# Designing a minibinder against dihydroneopterin aldolase

The binder covers a patch of Staphylococcus aureus dihydroneopterin aldolase where strands, a short helix and a proline-rich loop meet. This surface offers tyrosine rings, isoleucines, charged side chains and backbone groups available for hydrogen bonding.

Target sequence: MQDTIFLKGMRFYGYHGALSAENEIGQIFKVDVTLKVDLSEAGRTDNVIDTVHYGEVFEEVKSIMEGKAVNLLEHLAERIANRINSQYNRVMETKVRITKENPPIPGHYDGVGIEIVRENK

Starting binder, 63 residues in three helices: DVYEELKEANRELWELLLTNPDKASEIIEAVKELRKENGGRSKDIEIPRKIFRPVVEKFLKKR

Co-folded model of the target and the binder:
């Protein structure tokens, strides 16, 4: 099964980072979430109860990204994946990508980031 | 586009910091002062958008 729900290009201003200047100045974080969810039932019933409400998923992501600053993108992504997997039995797998679009690194980048995949057990 | 404006202003601020390590404390203090004047740390992108460009301009003109 390869059906997915995706939230692409969610942007949050945050103060996460291991450098003190990151914690003081802040930056934009882009978050992409992809959820493996069997969509066939909702496709037949036309009923929101038979799928995962992406507006609710957005609010969960926002709560973590706009919460207390942390050091690592890996920690943010882990918290997001664990939150979604624990709250939505229909989600079989959560993929989270977090990008710093203006990293405090000399060079010419479109961004740097991490991506994790977590199965729901 | 508000996000693109913020992204460019944030990049300019970081470039200023990285190329002027001897003034980094002054630049950070200017950001903190303007943030206080605009209601502290904000999750709303309008506050960081409004403060970054004036700080960059202040320190570029001193050069």
């Amino acid at each position: 099964m390869q059906d997915t729900i995706f939230l692409k290009g969610m942007r949050f201003y945050g103060y996460h980072g291991a450098l003190s200047a990151e914690n003081e100045i802040g930056q934009i974080f882009k978050v992409d979430v992809t959820l493996k969810v069997d969509l066939s039932e909702a496709g037949r019933t036309d009923n929101v109860i038979d799928t995962v409400h992406y507006g609710e998923v957005f609010e969960e992501v926002k709560s973590i990204m706009e919460g207390k600053a942390v050091n690592l993108l890996e920690h943010l992504a882990e918290r997001i994946a664990n939150r979604i997997n624990s709250q939505y039995n229909r989600v079989m797998e959560t993929k989270v990508r977090i990008t710093k679009e203006n990293p405090p690194i000399p060079g010419h980048y479109d961004g740097v980031g991490i991506e994790i995949v977590r199965e729901n057990k | 586009d508000v996000y693109e404006e913020l992204k460019e202003a944030n990049r300019e601020l970081w470039e200023l910091l990285l190329t002027n390590p001897d003034k980094a404390s002054e630049i950070i203090e200017a950001v903190k002062e303007l943030r206080k004047e605009n209601g502290g740390r904000s999750k709303d992108i309008e506050i960081p958008r409004k403060i970054f460009r004036p700080v960059v301009e202040k320190f570029l003109k001193k050069r």

All structures and effects on binding here are computed predictions, not measurements. Each mutant is made from the best design so far and compared with it. Mutated residues always belong to the binder.

## 1. What does Tyr3→Gln + Leu6→Phe + Arg41→Tyr do?

Result: Predicted binding is about the same, and the starting design stays. Gln3 hydrogen-bonds to target Arg11, where tyrosine packed. Phe6 and Tyr41 only graze target Ile28 and Tyr15, but a new salt bridge from binder Lys7 to target Glu101 may compensate.

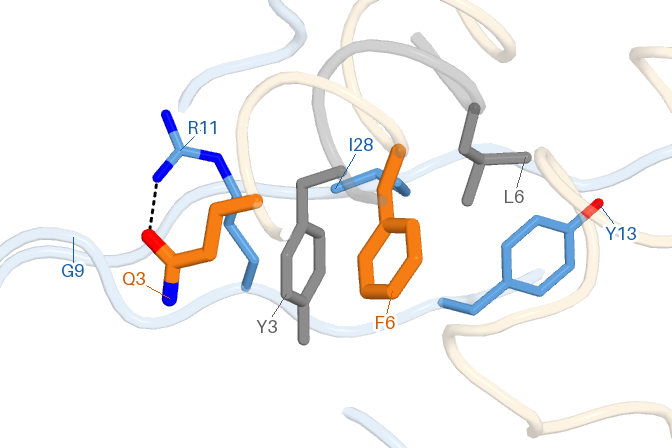
Tyr3→Gln and Leu6→Phe near target Arg11, Tyr13 and Ile28, with old side chains gray, new ones orange and target residues blue. Only one of the repeated predictions is pictured each time, with dashes for its possible hydrogen bonds; the discussion ignores those that don't recur across predictions.

## 2. How does Leu6→Phe + Asn10→Ile + Trp14→Ile fare?

Result: A predicted loss. Asn10 had hydrogen-bonded to target Gly26 and Asn102, which isoleucine's side chain cannot do, and Trp14 had covered target Ala21, Glu22, Ile25 and Pro104. The mutant cannot be placed reliably on the target, so the cause is uncertain.

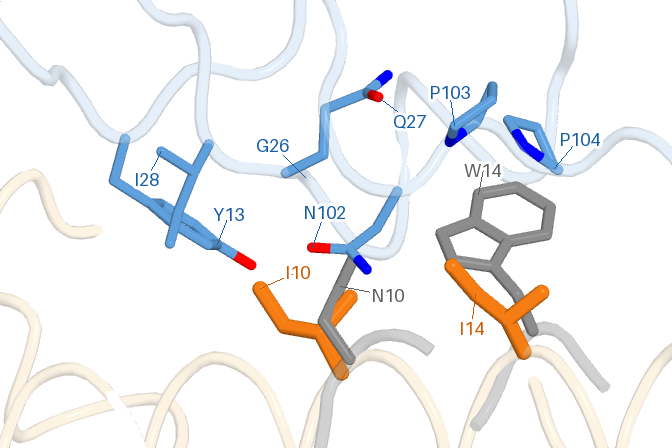
Asn10→Ile and Trp14→Ile near target Gly26, Gln27, Asn102 and Pro104.

## 3. What happens with Arg11→Lys?

Result: The prediction hardly moves. Both positively charged side chains merely brush target Asn102 from the first helix, and arginine stays.

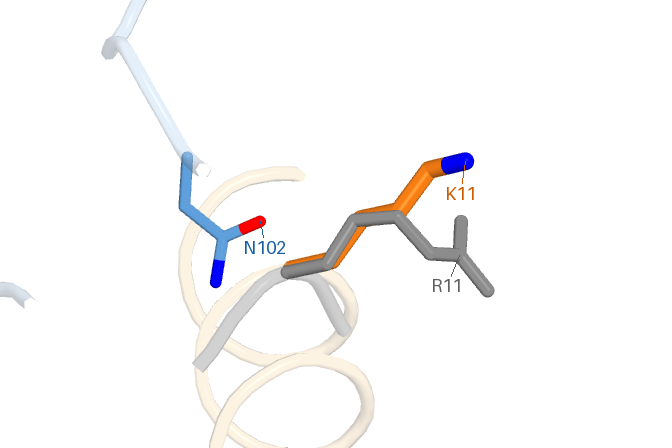
Arg11→Lys beside target Asn102.

## 4. What comes of Tyr3→Trp + Asn10→His + Lys43→His?

Result: This is a predicted gain, and all three mutations are carried forward. Trp3 extends the packing on target Arg11 to Phe12 and Ile28. His10 keeps the hydrogen bond to the backbone of target Gly26. In the binder's loop, Lys43 only rested against target Glu66, whereas His43 also bonds to the backbone of Tyr13 and Glu66. Broader packing and added hydrogen bonds may both help, though their shares cannot be separated.

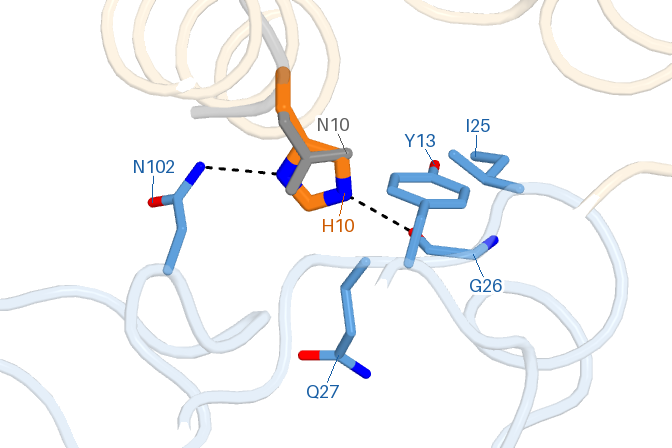
Asn10→His among target Tyr13, Gly26, Gln27 and Asn102.

## 5. What does Trp3→Asp + Ser42→Phe + His43→Arg do?

Result: A large loss is predicted. Phe42 and Arg43 preserve the loop's contacts, but Asp3 has no lasting partner, and binder Leu6 leaves target Tyr13 and Ile28. Weaker nonpolar packing along the first helix probably contributes.

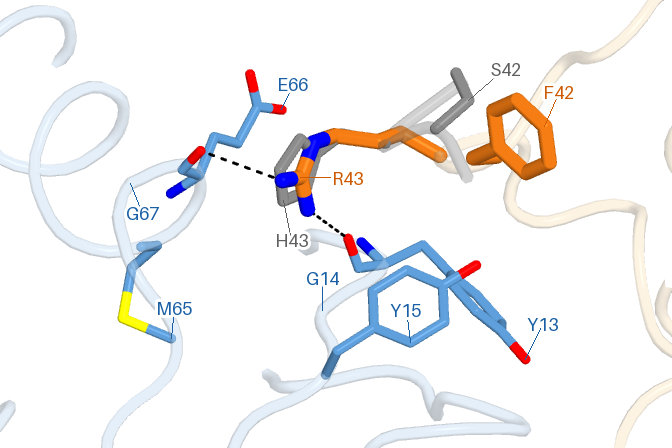
His43→Arg and Ser42→Phe near target Tyr13, Tyr15 and Glu66.

## 6. How does Arg35→Lys compare?

Result: Predicted binding holds level, so arginine stays. From the second helix, lysine makes the same hydrogen bond to the backbone of target Glu24, suggesting that either long donor serves.

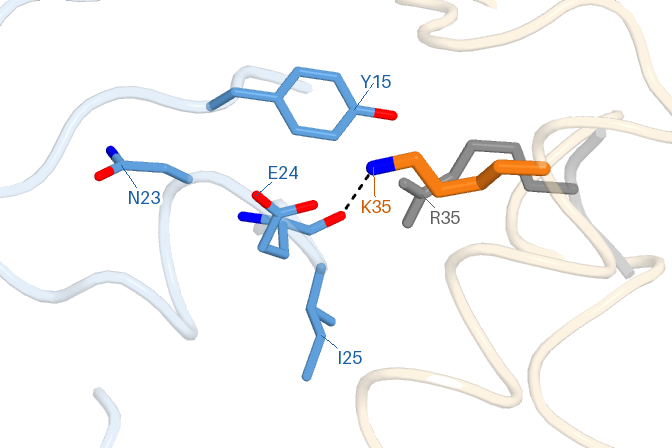
Arg35→Lys near target Tyr15, Glu24 and Ile25.

## 7. What about Trp3→Asp alone?

Result: It brings a predicted loss. Aspartate forms a salt bridge with target Arg11 but gives up the ring's packing on Phe12 and Ile28. An exposed charge pair, which competes with water, seems a poor trade for that coverage. The loss is smaller than in mutant 5, implying that the loop mutations there also cost something.

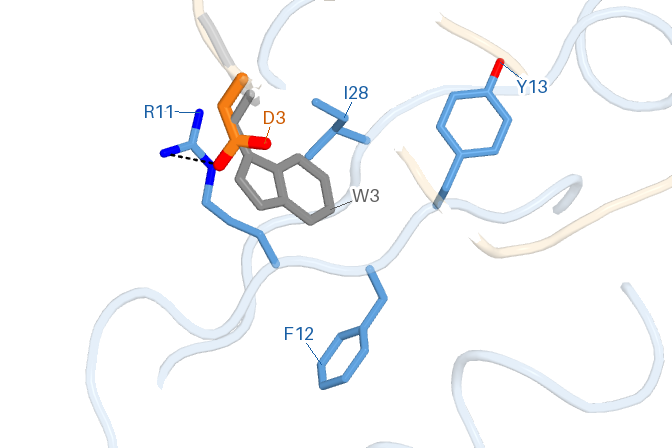
Trp3→Asp against target Arg11, Phe12 and Ile28.

## 8. What is the effect of Asn38→Arg?

Result: A slight predicted gain, and Arg38 is kept. Neither side chain at this second-helix position touches the target consistently, so the contacts do not explain it.

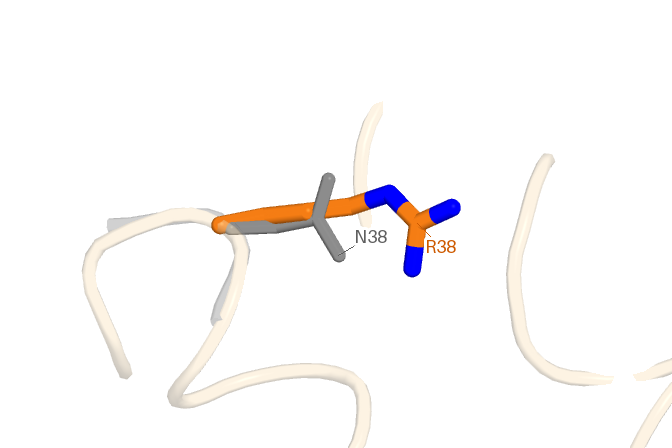
Asn38→Arg, with no target residue close enough to draw.

## 9. How does Val2→Pro + Arg41→Ile + Pro48→Asn fare?

Result: The prediction is a loss. Position 2 stays off the target, and Asn48 adds a hydrogen bond to target Tyr15. Ile41 still lies against that tyrosine but cannot make arginine's bond to the backbone of target Asn23, which may outweigh the addition.

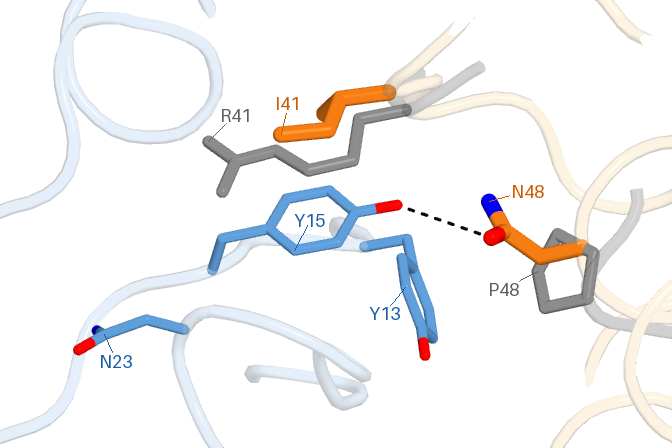
Arg41→Ile and Pro48→Asn near target Tyr13, Tyr15 and Asn23.

## 10. What follows from Arg11→Asn + His43→Ile + Pro48→Ile?

Result: A large predicted loss follows. Asn11 retains a hydrogen bond to target Asn102. However, Ile43 forfeits histidine's bonds to the backbone of target Tyr13 and Glu66, and Ile48 loses proline's contact with Tyr13. Loosening both holds around this tyrosine is a plausible cause.

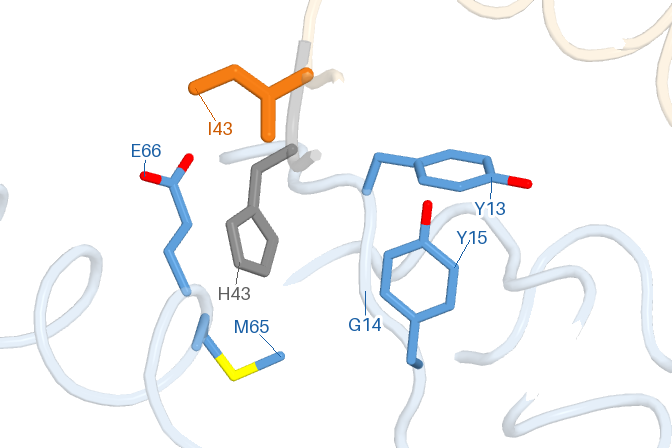
His43→Ile near target Tyr13, Tyr15 and Glu66.

## 11. What does Arg11→Lys + Trp14→Met + His43→Arg do?

Result: There is a slight predicted loss. Lys11 and Met14 both drop hydrogen bonds to target Asn102, while Arg43 trades histidine's backbone bonds for a salt bridge with target Glu66. New packing of binder Leu18 on target Ile105 and Pro106 may soften the cost.

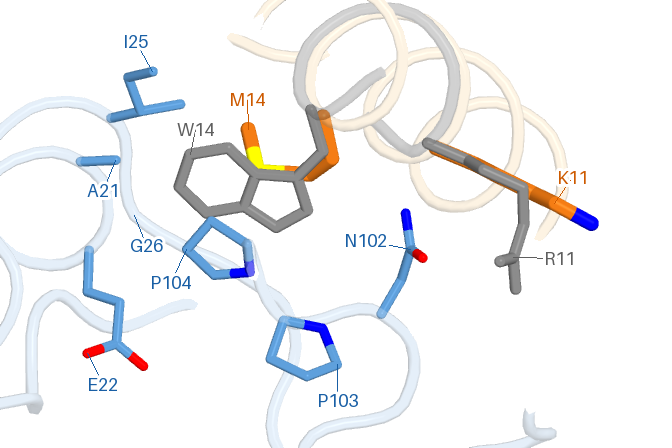
Trp14→Met and Arg11→Lys near target Ile25, Asn102 and Pro104.

## 12. What happens with Val2→Pro + Lys7→His + Trp14→Met + Pro48→Asn?

Result: A predicted gain makes this the best design so far. Pro2 has no stable contact, and His7 exchanges a backbone hydrogen bond with target Asn102 for packing on target Ile28. Met14 covers less than tryptophan but keeps target Ile25 and Pro104, while binder Leu18 reaches Pro106. Asn48, in the third helix, holds target Tyr13 and adds a bond to Tyr15.

Three of these mutations appeared in mutants 9 and 11, so a predicted loss for a combination need not condemn each member. Nor is His7 isolated as the cause of the gain.

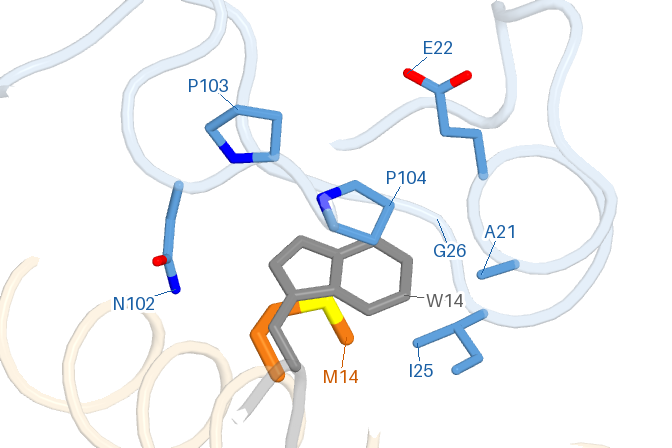
Trp14→Met near target Ala21, Glu22, Ile25 and Pro104.

## 13. How does Met14→Leu + His43→Lys + Asn48→Trp compare?

Result: The predicted loss is large. Leu14 leaves target Ile25, Lys43 loses the bond to target Tyr13's backbone, and Trp48 gives up both Tyr13 and Tyr15. A new salt bridge from binder Arg35 to target Glu24 apparently cannot make up for this.

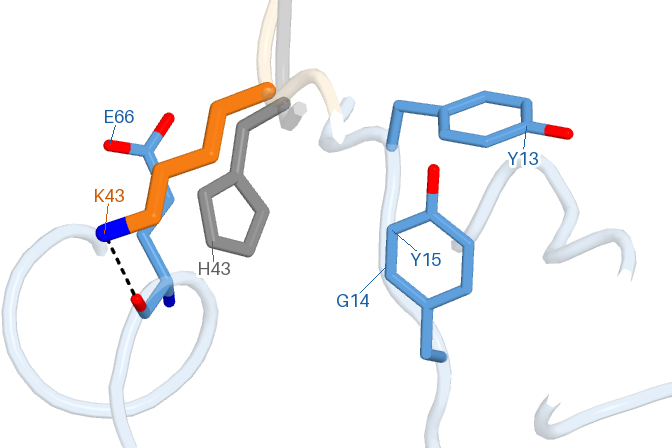
His43→Lys beside target Tyr13 and Glu66.

## 14. What comes of Asp1→Ala + Leu13→Met + His43→Glu?

Result: Together they give a large predicted loss. Position 1 remains out of contact, and Met13 scarcely reaches target Ile25, where leucine packed. Glu43 loses histidine's backbone bonds and puts a negative charge beside target Glu66, probably an unfavorable pairing.

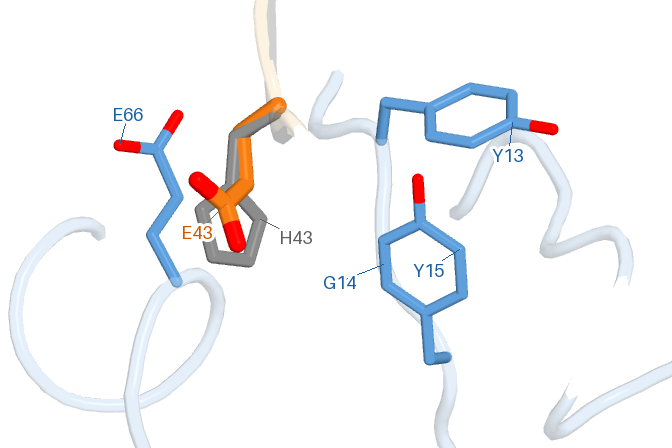
His43→Glu beside target Tyr13 and Glu66.

## 15. What about Arg41→Ile + Ser42→Ile + Phe52→Trp?

Result: Predicted binding suffers a large loss. Ile42 keeps its backbone bond to target Tyr15, but Ile41 loses the bond to target Asn23. Phe52 had bridged target Tyr13 and Ile25, whereas Trp52 meets only Tyr13. The first helix also sheds contacts, hinting that added bulk shifts the binder.

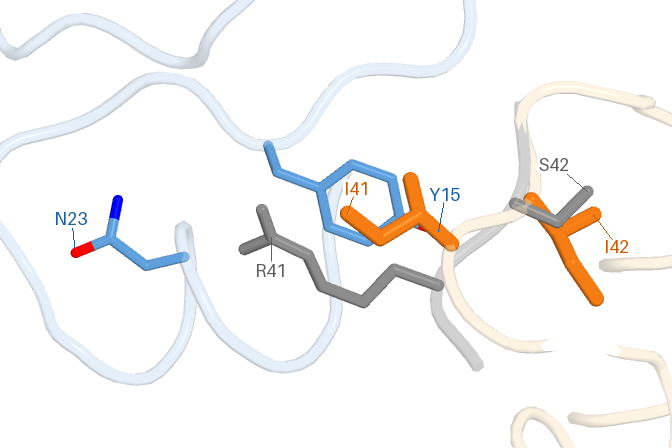
Arg41→Ile and Ser42→Ile near target Tyr15 and Asn23.

## 16. What does Glu46→Lys do?

Result: No real change is predicted, and glutamate stays. This third-helix position has no regular partner on the target, which may be why it tolerates a charge reversal.

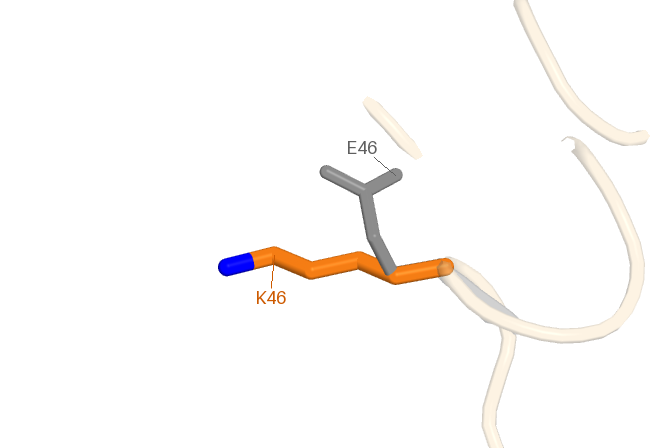
Glu46→Lys, with no target residue near enough to show.

## 17. How does Arg35→Ser + Arg41→Leu + His43→Tyr fare?

Result: It shows a predicted loss. Short Ser35 loses arginine's hydrogen bonds to target Tyr15, Glu24 and Ile25, and Leu41 loses the one to Asn23. Tyr43 packs on target Gly14, Tyr15 and Glu66 and bonds to the backbone of Glu66 and Gly67, so the missing arginines seem the likelier cause.

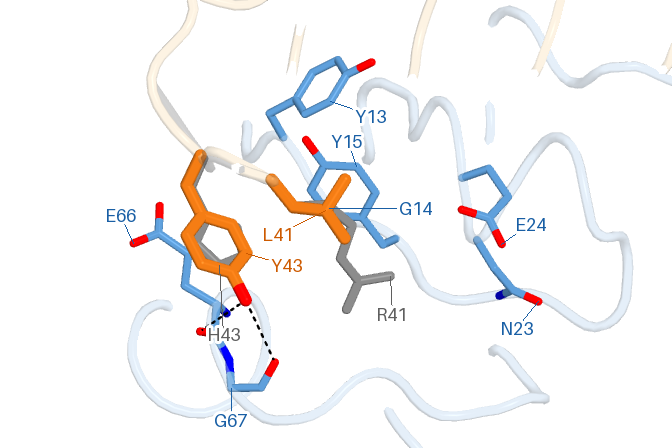
His43→Tyr and Arg41→Leu near target Tyr15, Asn23, Glu66 and Gly67.

## 18. What does Arg11→Lys do in the present design?

Result: The prediction is essentially unchanged, and arginine stays. Lysine sits more closely against target Asn102, but that contact appears to count for little.

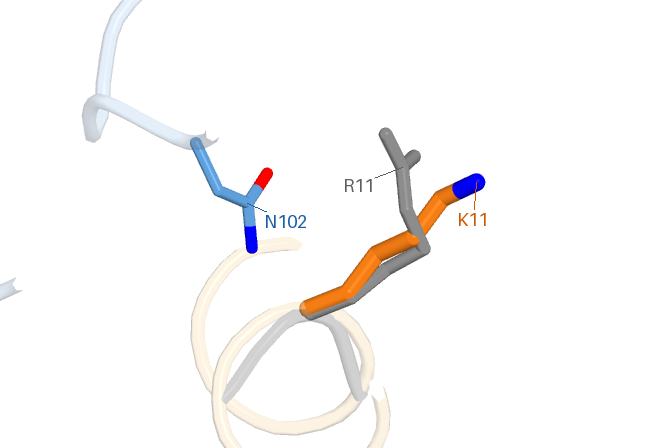
Arg11→Lys next to target Asn102.

## 19. What is the effect of Leu6→Trp?

Result: A large predicted loss. Tryptophan keeps leucine's contacts with target Tyr13 and Ile28 and adds Gln27. Yet binder Trp3, His7 and His10 lose their packing on target Phe12, Ile28 and Tyr13, respectively. The double ring probably crowds its neighbors on the helix; the smaller phenylalanine was tolerated in mutant 1, among different neighbors.

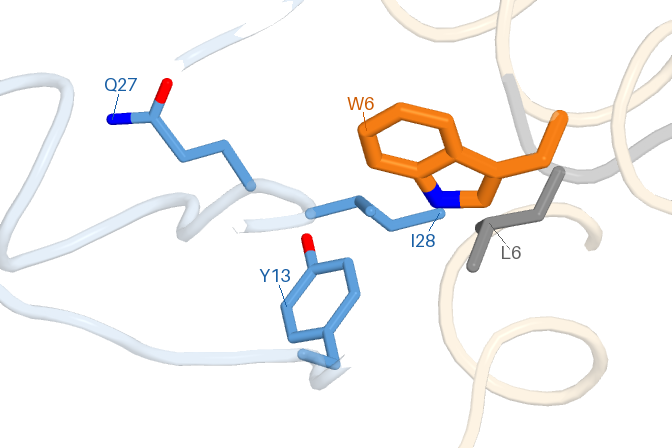
Leu6→Trp against target Tyr13, Gln27 and Ile28.

## Which design is best overall?

Mutant 12 is best, with a large predicted gain over the start and a confidently modelled interface. It carries Val2→Pro + Tyr3→Trp + Lys7→His + Asn10→His + Trp14→Met + Asn38→Arg + Lys43→His + Pro48→Asn.

Final sequence: DPWEELHEAHRELMELLLTNPDKASEIIEAVKELRKERGGRSHDIEINRKIFRPVVEKFLKKR

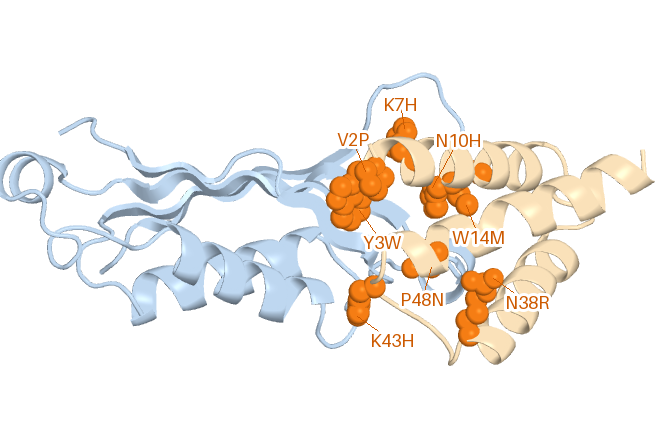
The whole final complex, with the target pale blue, the binder pale orange and side chains that differ from the start as orange spheres.

## What does this target want from a binder?

The predictions favor well-fitted nonpolar packing around target Tyr13, Ile25 and Ile28. Single mutations give the clearest evidence: a broad aromatic ring is preferred to aspartate at binder position 3, and leucine to tryptophan at 6. In the final model, binder His7, Leu13, Met14, Ile28, Val31 and Phe52 complete this cover, while Leu18 lies on the target's proline-rich loop.

They also favor side chains that hydrogen-bond to the target's backbone: histidine at binder positions 10 and 43, a long donor such as arginine or lysine at 35, and probably arginine at 41. Compact Asn48 adds a bond to target Tyr15. Every mutant replacing His43 shows a predicted loss, although each carries other mutations too.

On that less direct evidence, the predictions argue against nonpolar or acidic residues at binder position 43, aliphatic ones at 41 and bulky ones at 48. Above all, they discourage adding a salt bridge or a larger ring at the expense of the surrounding packing.